# Fitting a minibinder to DOPA 4,5-dioxygenase

This site on DOPA 4,5-dioxygenase from Pseudomonadota poses a mixed chemical problem. Arginines lie among acidic side chains, nonpolar patches and exposed loop backbone, so a binder must accommodate both charges while replacing the hydrogen bonds of displaced water.

Target sequence: MKLDPEAIGEFHAHVYYDEASRPRAAALREAIVGRFGEAVRMGRWRDQPVGPHPQAMYQVVFPAALFGEIVPWLMASRDGLDVLVHPSSGLSDLLDHSAGAIWLGRSLSLDLSAFKREAAAD

Starting minibinder, 87 residues: MSDKERREALQKDAEALLKVIAAHGDKESYEILSALVEKAKGASAEELYRALQDFALQPPDSKKMNAYGEGILDNYPKLAKYFLSFM

Computed backbone of the complex, before any changes:
């Protein structure tokens, strides 16, 4: 199965944090909202791990048209926080979080088991 | 896929999620999601998609999200792609 770059209309960024780095994650969250406003959609603080994510995070939903602006901005502004950027392809959550993923900083070990179950059910 | 066909698919996914939420006894989440789906009645597929995305981004806490994801995979694996994509 192969991603179609012209069909990807949406991306997600996940900003990872822990108890010690949560103040820096909060500052980054405010900066994202201030810079990009209504162009992005912010998820709630996920202080407990959810889905594939091995630690606390919040997510940012943004359109493909914003990719060339927001991704370099995150590279410069993340303040040492690790950030996952992945497509929301509508094709394969497994591919979106594996072959399609970009890591800013350290890559984390995602738990892909739910997405593997989803793919097997197809 | 036509807007009507996409909307019908999104509606089926939302109804599966509602059943999973109900099985967990989460009246608050059920009422929120039911209201979003009802408000989107007659709306475009894109409007329904965004309403469901807003639900997934905000009200369910992590424990609920994980439980609902498991319930979807256990009971409605072919219908649940939209919800898992928001994790």
């Amino acid at each position: 199965m192969k991603l179609d770059p012209e069909a990807i209309g949406e991306f997600h960024a996940h900003v990872y944090y822990d108890e010690a780095s949560r103040p820096r994650a909060a500052a980054l969250r405010e900066a994202i909202v201030g810079r990009f406003g209504e162009a992005v959609r912010m998820g709630r603080w996920r202080d407990q791990p959810v889905g594939p994510h091995p630690q606390a995070m919040y997510q940012v939903v943004f359109p493909a048209a914003l990719f060339g602006e927001i991704v370099p901005w995150l590279m410069a502004s993340r303040d040492g926080l690790d950030v996952l950027v992945h497509p929301s392809s509508g094709l394969s959550d497994l591919l979106d979080h594996s072959a399609g993923a970009i890591w800013l900083g350290r890559s984390l070990s995602l738990d892909l088991s739910a997405f593997k179950r989803e793919a097997a059910a197809d | 896929m036509s807007d009507k066909e996409r909307r019908e698919a999104l509606q089926k996914d939302a109804e599966a999620l509602l059943k999973v939420i109900a099985a967990h006894g989460d009246k608050e989440s059920y009422e929120i999601l039911s209201a979003l789906v009802e408000k989107a009645k007659g709306a475009s597929a894109e409007e329904l998609y965004r309403a469901l995305q807003d639900f997934a981004l905000q009200p369910p806490d992590s424990k609920k999200m994980n439980a609902y994801g498991e319930g979807i995979l256990d009971n409605y694996p072919k219908l649940a792609k939209y919800f898992l994509s928001f994790m």

All structures and effects on binding here are a model's predictions, not measurements. Each mutant is made from the binder that is the running best and compared with it.

## The target's helical patch

What does swapping L to Y at position 84 do?

Prediction: The mutant is far less likely to bind, by the model. In binder helix 5, leucine rests against target E118, whereas tyrosine meets A114 and F115 instead. The larger ring may fit this space poorly.

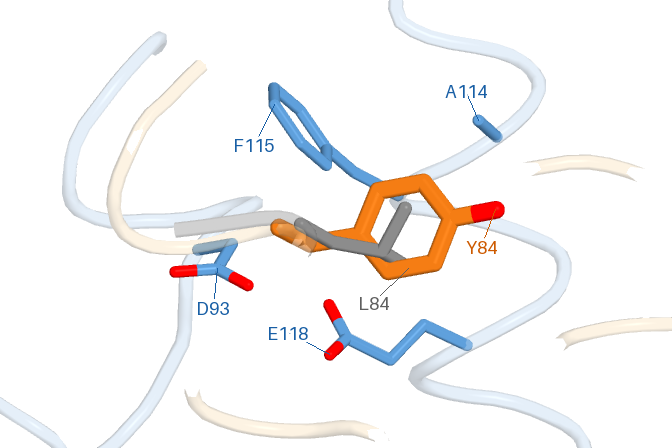
L to Y at position 84, with the old side chain gray, the new one orange, and target D93, A114, F115 and E118 blue. Dashes in these pictures mark polar contacts in a single prediction; some don't hold up in repeat predictions, and the text doesn't count them.

How does L to A at position 73 fare?

Prediction: The model finds binding far less likely. Leucine in binder helix 4 spans target A114, R117 and E118, but alanine reaches only A114, probably leaving useful surface uncovered.

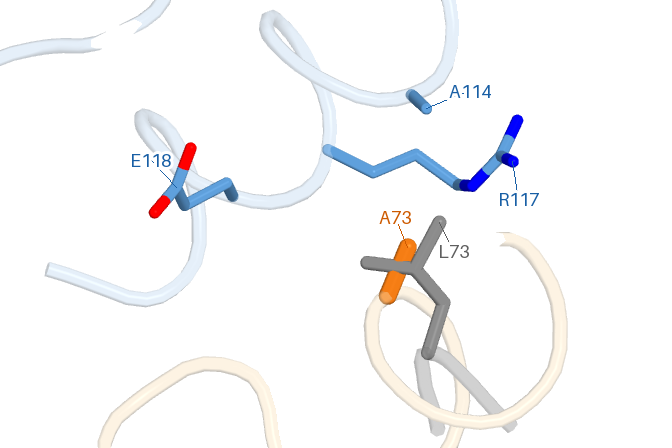
L to A at position 73, beside target A114, R117 and E118.

What about L to H at position 84?

Prediction: Modelled binding becomes much less likely. Histidine touches target F115 instead of E118. New contacts elsewhere do not compensate, suggesting that a polar ring is a poor substitute for leucine here.

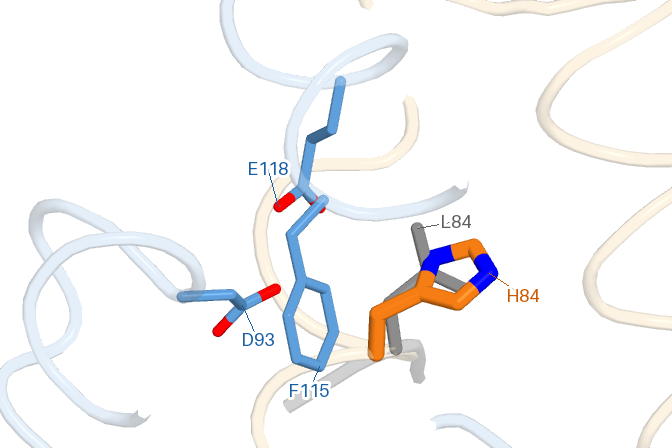
L to H at position 84, beside target D93, F115 and E118.

## Around target E10 and the arginine-rich loop

What follows from R to E at position 50 with N to R at position 66?

Prediction: This pair is far less likely to bind, and the model cannot place it reliably. Binder R50, in helix 3, forms a salt bridge with target E10, which glutamate could repel. Binder N66, in helix 4, hydrogen-bonds to the backbone of target P49 and G51, where arginine may be too long. Either swap could be responsible.

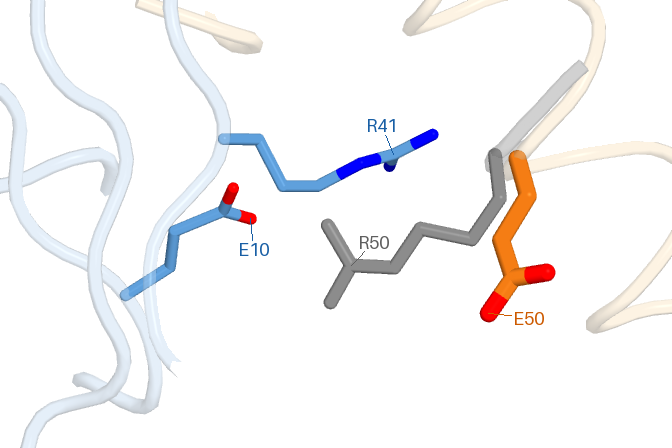
R to E at position 50, overlaid on the earlier pose near target E10 and R41.

And Q to N at position 58 with P to L at position 60?

Prediction: The mutant is more likely to bind, by the model, and becomes the running best. At the end of binder helix 3, the shorter amide keeps the hydrogen bond to target M42's backbone and adds one to R44's. Binder loop position 60 retains its backbone bond to target R46, and neighbouring binder D61 gains one. These additions may help, but neither swap is tested alone.

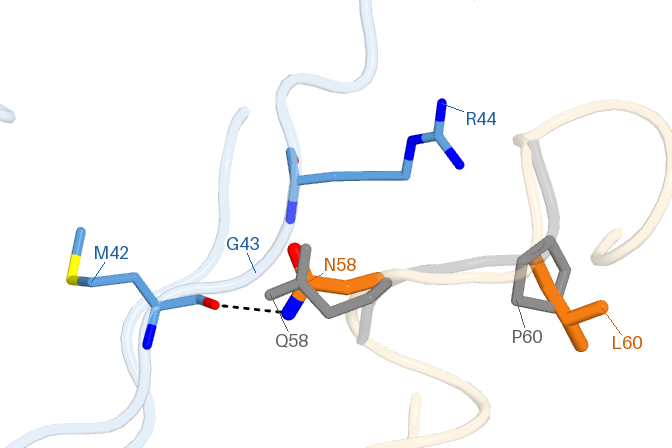
Q to N at position 58 and P to L at position 60, with target M42, G43 and R44.

What happens with Y to N at position 49?

Prediction: Binding is far less likely in the model, which finds no dependable pose. Tyrosine in binder helix 3 lies against target E10 and hydrogen-bonds to it. Asparagine may lack the reach to do so.

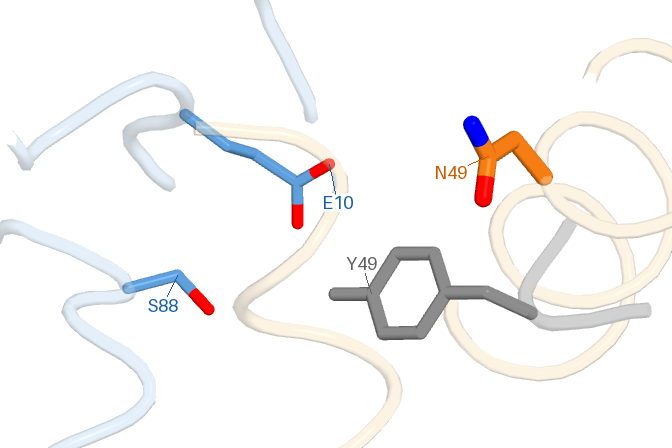
Y to N at position 49, overlaid on the earlier pose near target E10 and S88.

How does Q to E at position 53 turn out?

Prediction: The model rates it more likely to bind, and the swap is kept. Glutamine in binder helix 3 hydrogen-bonds to target E10 and R41. Glutamate instead forms a salt bridge with R41, apparently outweighing the nearby negative charge of E10. Binder F86 also gains contact with target H12.

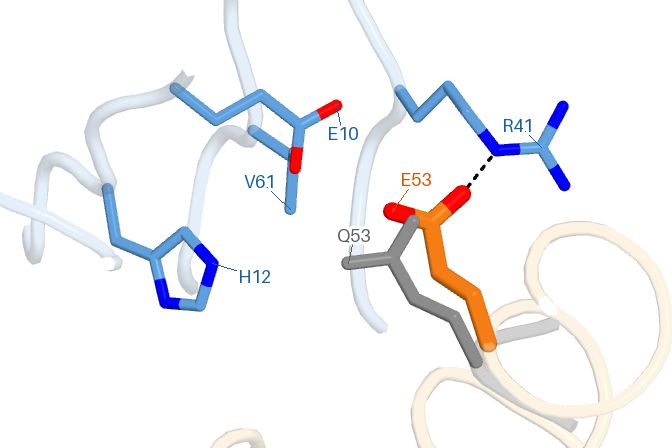
Q to E at position 53, among target E10, H12, R41 and V61.

## Binder helices 4 and 5

What does D to E at position 74 change?

Prediction: The mutant is less likely to bind, by the model. Aspartate in binder helix 4 forms a salt bridge with target R117, which glutamate only grazes. With charge unchanged, the extra carbon probably misplaces the acidic group.

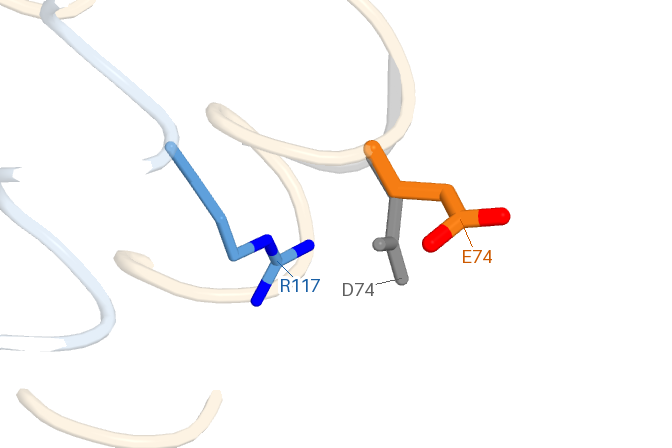
D to E at position 74, with target R117.

What comes of M to F at position 65 with D to W at position 74?

Prediction: Computed binding is much less likely, and the pose is uncertain. Binder M65 nestles against target R46 and V50, where a rigid ring might crowd, while tryptophan removes the charge that pairs with target R117. The two effects cannot be separated.

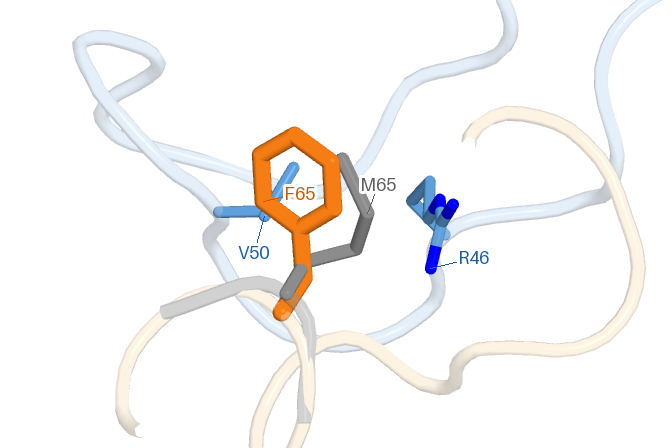
M to F at position 65, with target R46 and V50.

How about L to R at position 84?

Prediction: The model judges this mutant far less likely to bind and settles on no clear placement. In the running best, leucine touches target F115 and E118. Arginine could in principle pair with E118, but its length and charge may disrupt that packing.

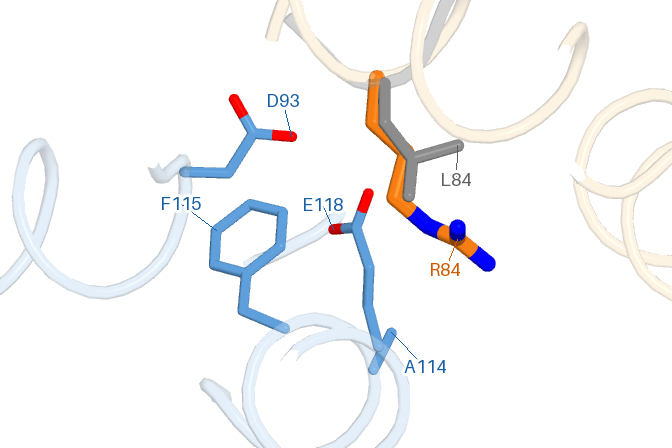
L to R at position 84, beside target D93, A114, F115 and E118.

## Binder helix 3 and its adjoining loop

What is the effect of P to A at position 59?

Prediction: Binding becomes more likely, by the model, making this the running best. Proline's backbone hydrogen-bonds to target R44, which alanine hardly contacts. Meanwhile, binder L57 gains a backbone bond to target R46, and binder R50 settles against target R41. Removing proline's constraint may let the neighbouring residues seat better.

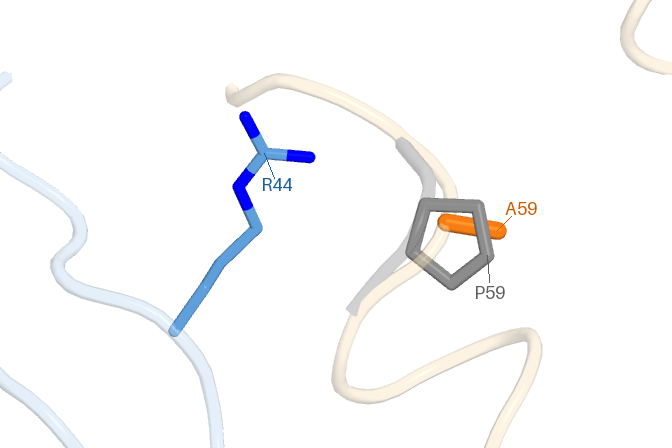
P to A at position 59, with target R44.

What about E to R at position 53 with N to Y at position 58?

Prediction: The pair is far less likely to bind, with no trustworthy modelled pose. Arginine puts a positive charge where glutamate pairs with target R41, and tyrosine removes the amide that bonds to the backbone of target M42 and R44. Either or both could explain the loss.

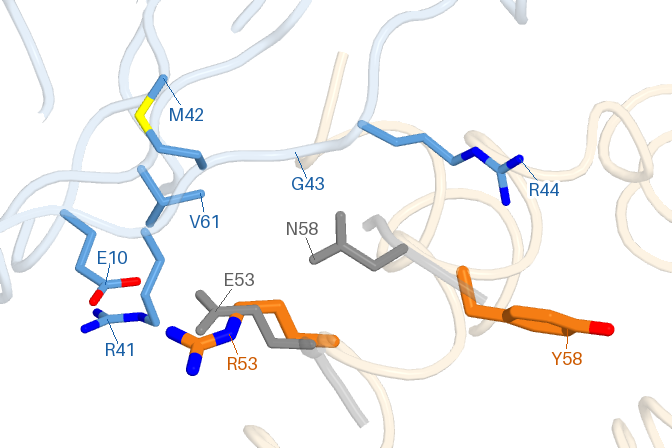
E to R at position 53 and N to Y at position 58, overlaid on the earlier pose near target E10, R41, M42 and R44.

## The target surface from A114 to A121

How does L to R at position 73 fare?

Prediction: By the model, it is less likely to bind. Arginine keeps contact with target A114 and forms a salt bridge with E118, but binder D74 loses its bridge to target R117, and binder P77 and K78 leave target A121. The new pairing seems to cost more than it supplies.

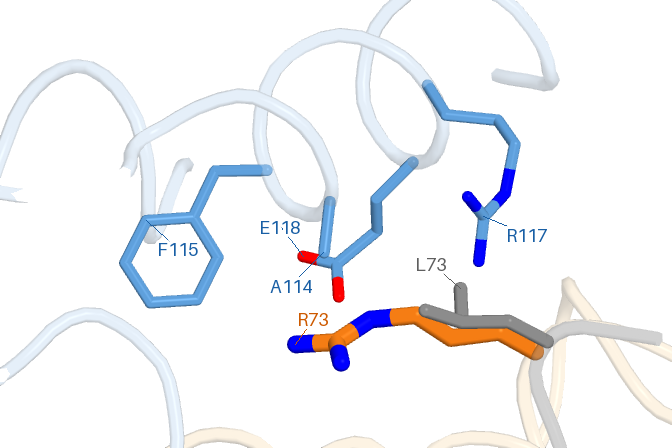
L to R at position 73, beside target A114, F115, R117 and E118.

What does L to Y at position 84 do in the current running best?

Prediction: Again the model makes binding far less likely. Tyrosine keeps target F115 but trades E118 for A114, and binder L57 loses contact with target Q59 and V61. The ring may shift the binder's overall seating.

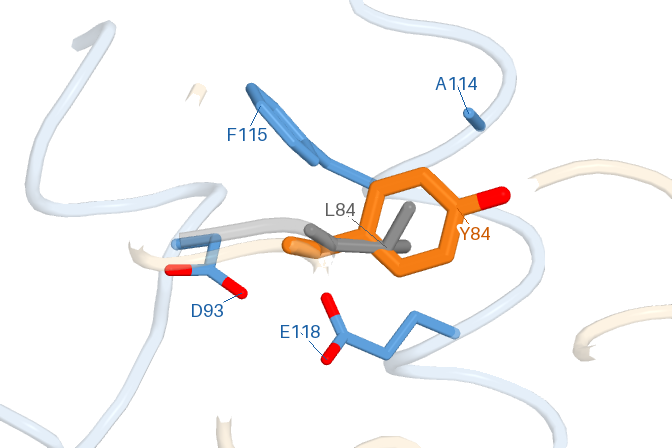
L to Y at position 84, with target D93, A114, F115 and E118.

And D to M at position 74?

Prediction: This mutant comes out much less likely to bind in the model. Uncharged methionine loses the salt bridge to target R117 and finds no lasting partner, supporting a preference for a short acid here.

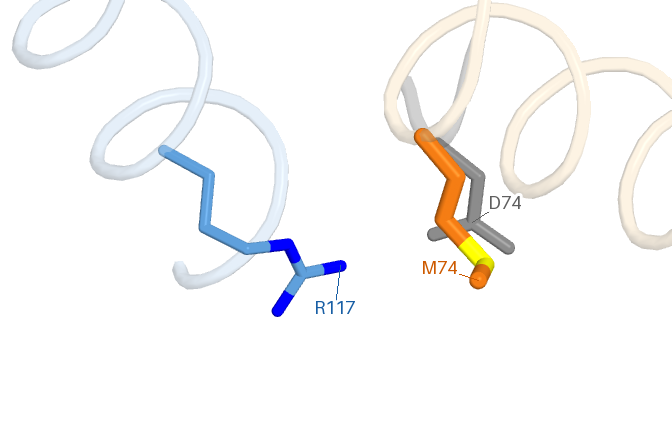
D to M at position 74, with target R117.

What results from L to K at position 73?

Prediction: Modelled binding is less likely. Lysine holds none of leucine's contacts with target A114, R117 and E118, and binder S62 lets go of target Q48. The contacts do not explain why this costs less than alanine.

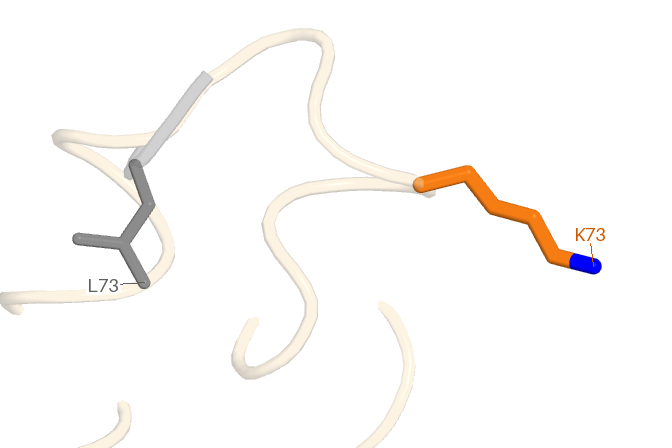
L to K at position 73, with the old binder overlaid on the new pose and no target residue close enough to draw.

## The whole interface

The overall best carries Q to E at position 53, Q to N at position 58, P to A at position 59 and P to L at position 60. By the model, it is far more likely to bind than the start, and its interface is confidently predicted.

Final sequence: MSDKERREALQKDAEALLKVIAAHGDKESYEILSALVEKAKGASAEELYRALEDFALNALDSKKMNAYGEGILDNYPKLAKYFLSFM

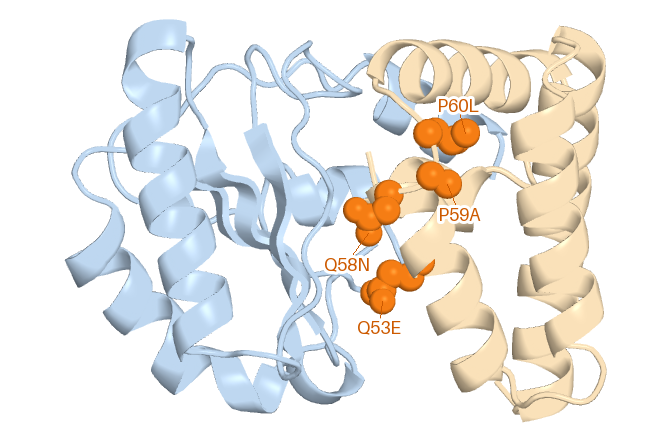
The final complex, with the target pale blue, the binder pale orange and the changed side chains as orange spheres.

Along the target's arginine-rich loop, the predictions favor an acid at binder position 53 facing target R41, and backbone hydrogen bonds from positions 56 to 60. Alanine is preferred to proline at 59, while asparagine at 58 and leucine at 60 are supported only as a pair. Tyrosine is preferred to asparagine at 49, although it is not among the final contacts.

Against the target's helical patch, the predictions favor leucines at binder positions 73 and 84, and aspartate at 74 facing target R117. They argue against small or positive side chains at 73, rings or arginine at 84, and longer or uncharged side chains at 74. Reversing the charges at 50 and 53 also looks risky, though that evidence comes only from paired swaps.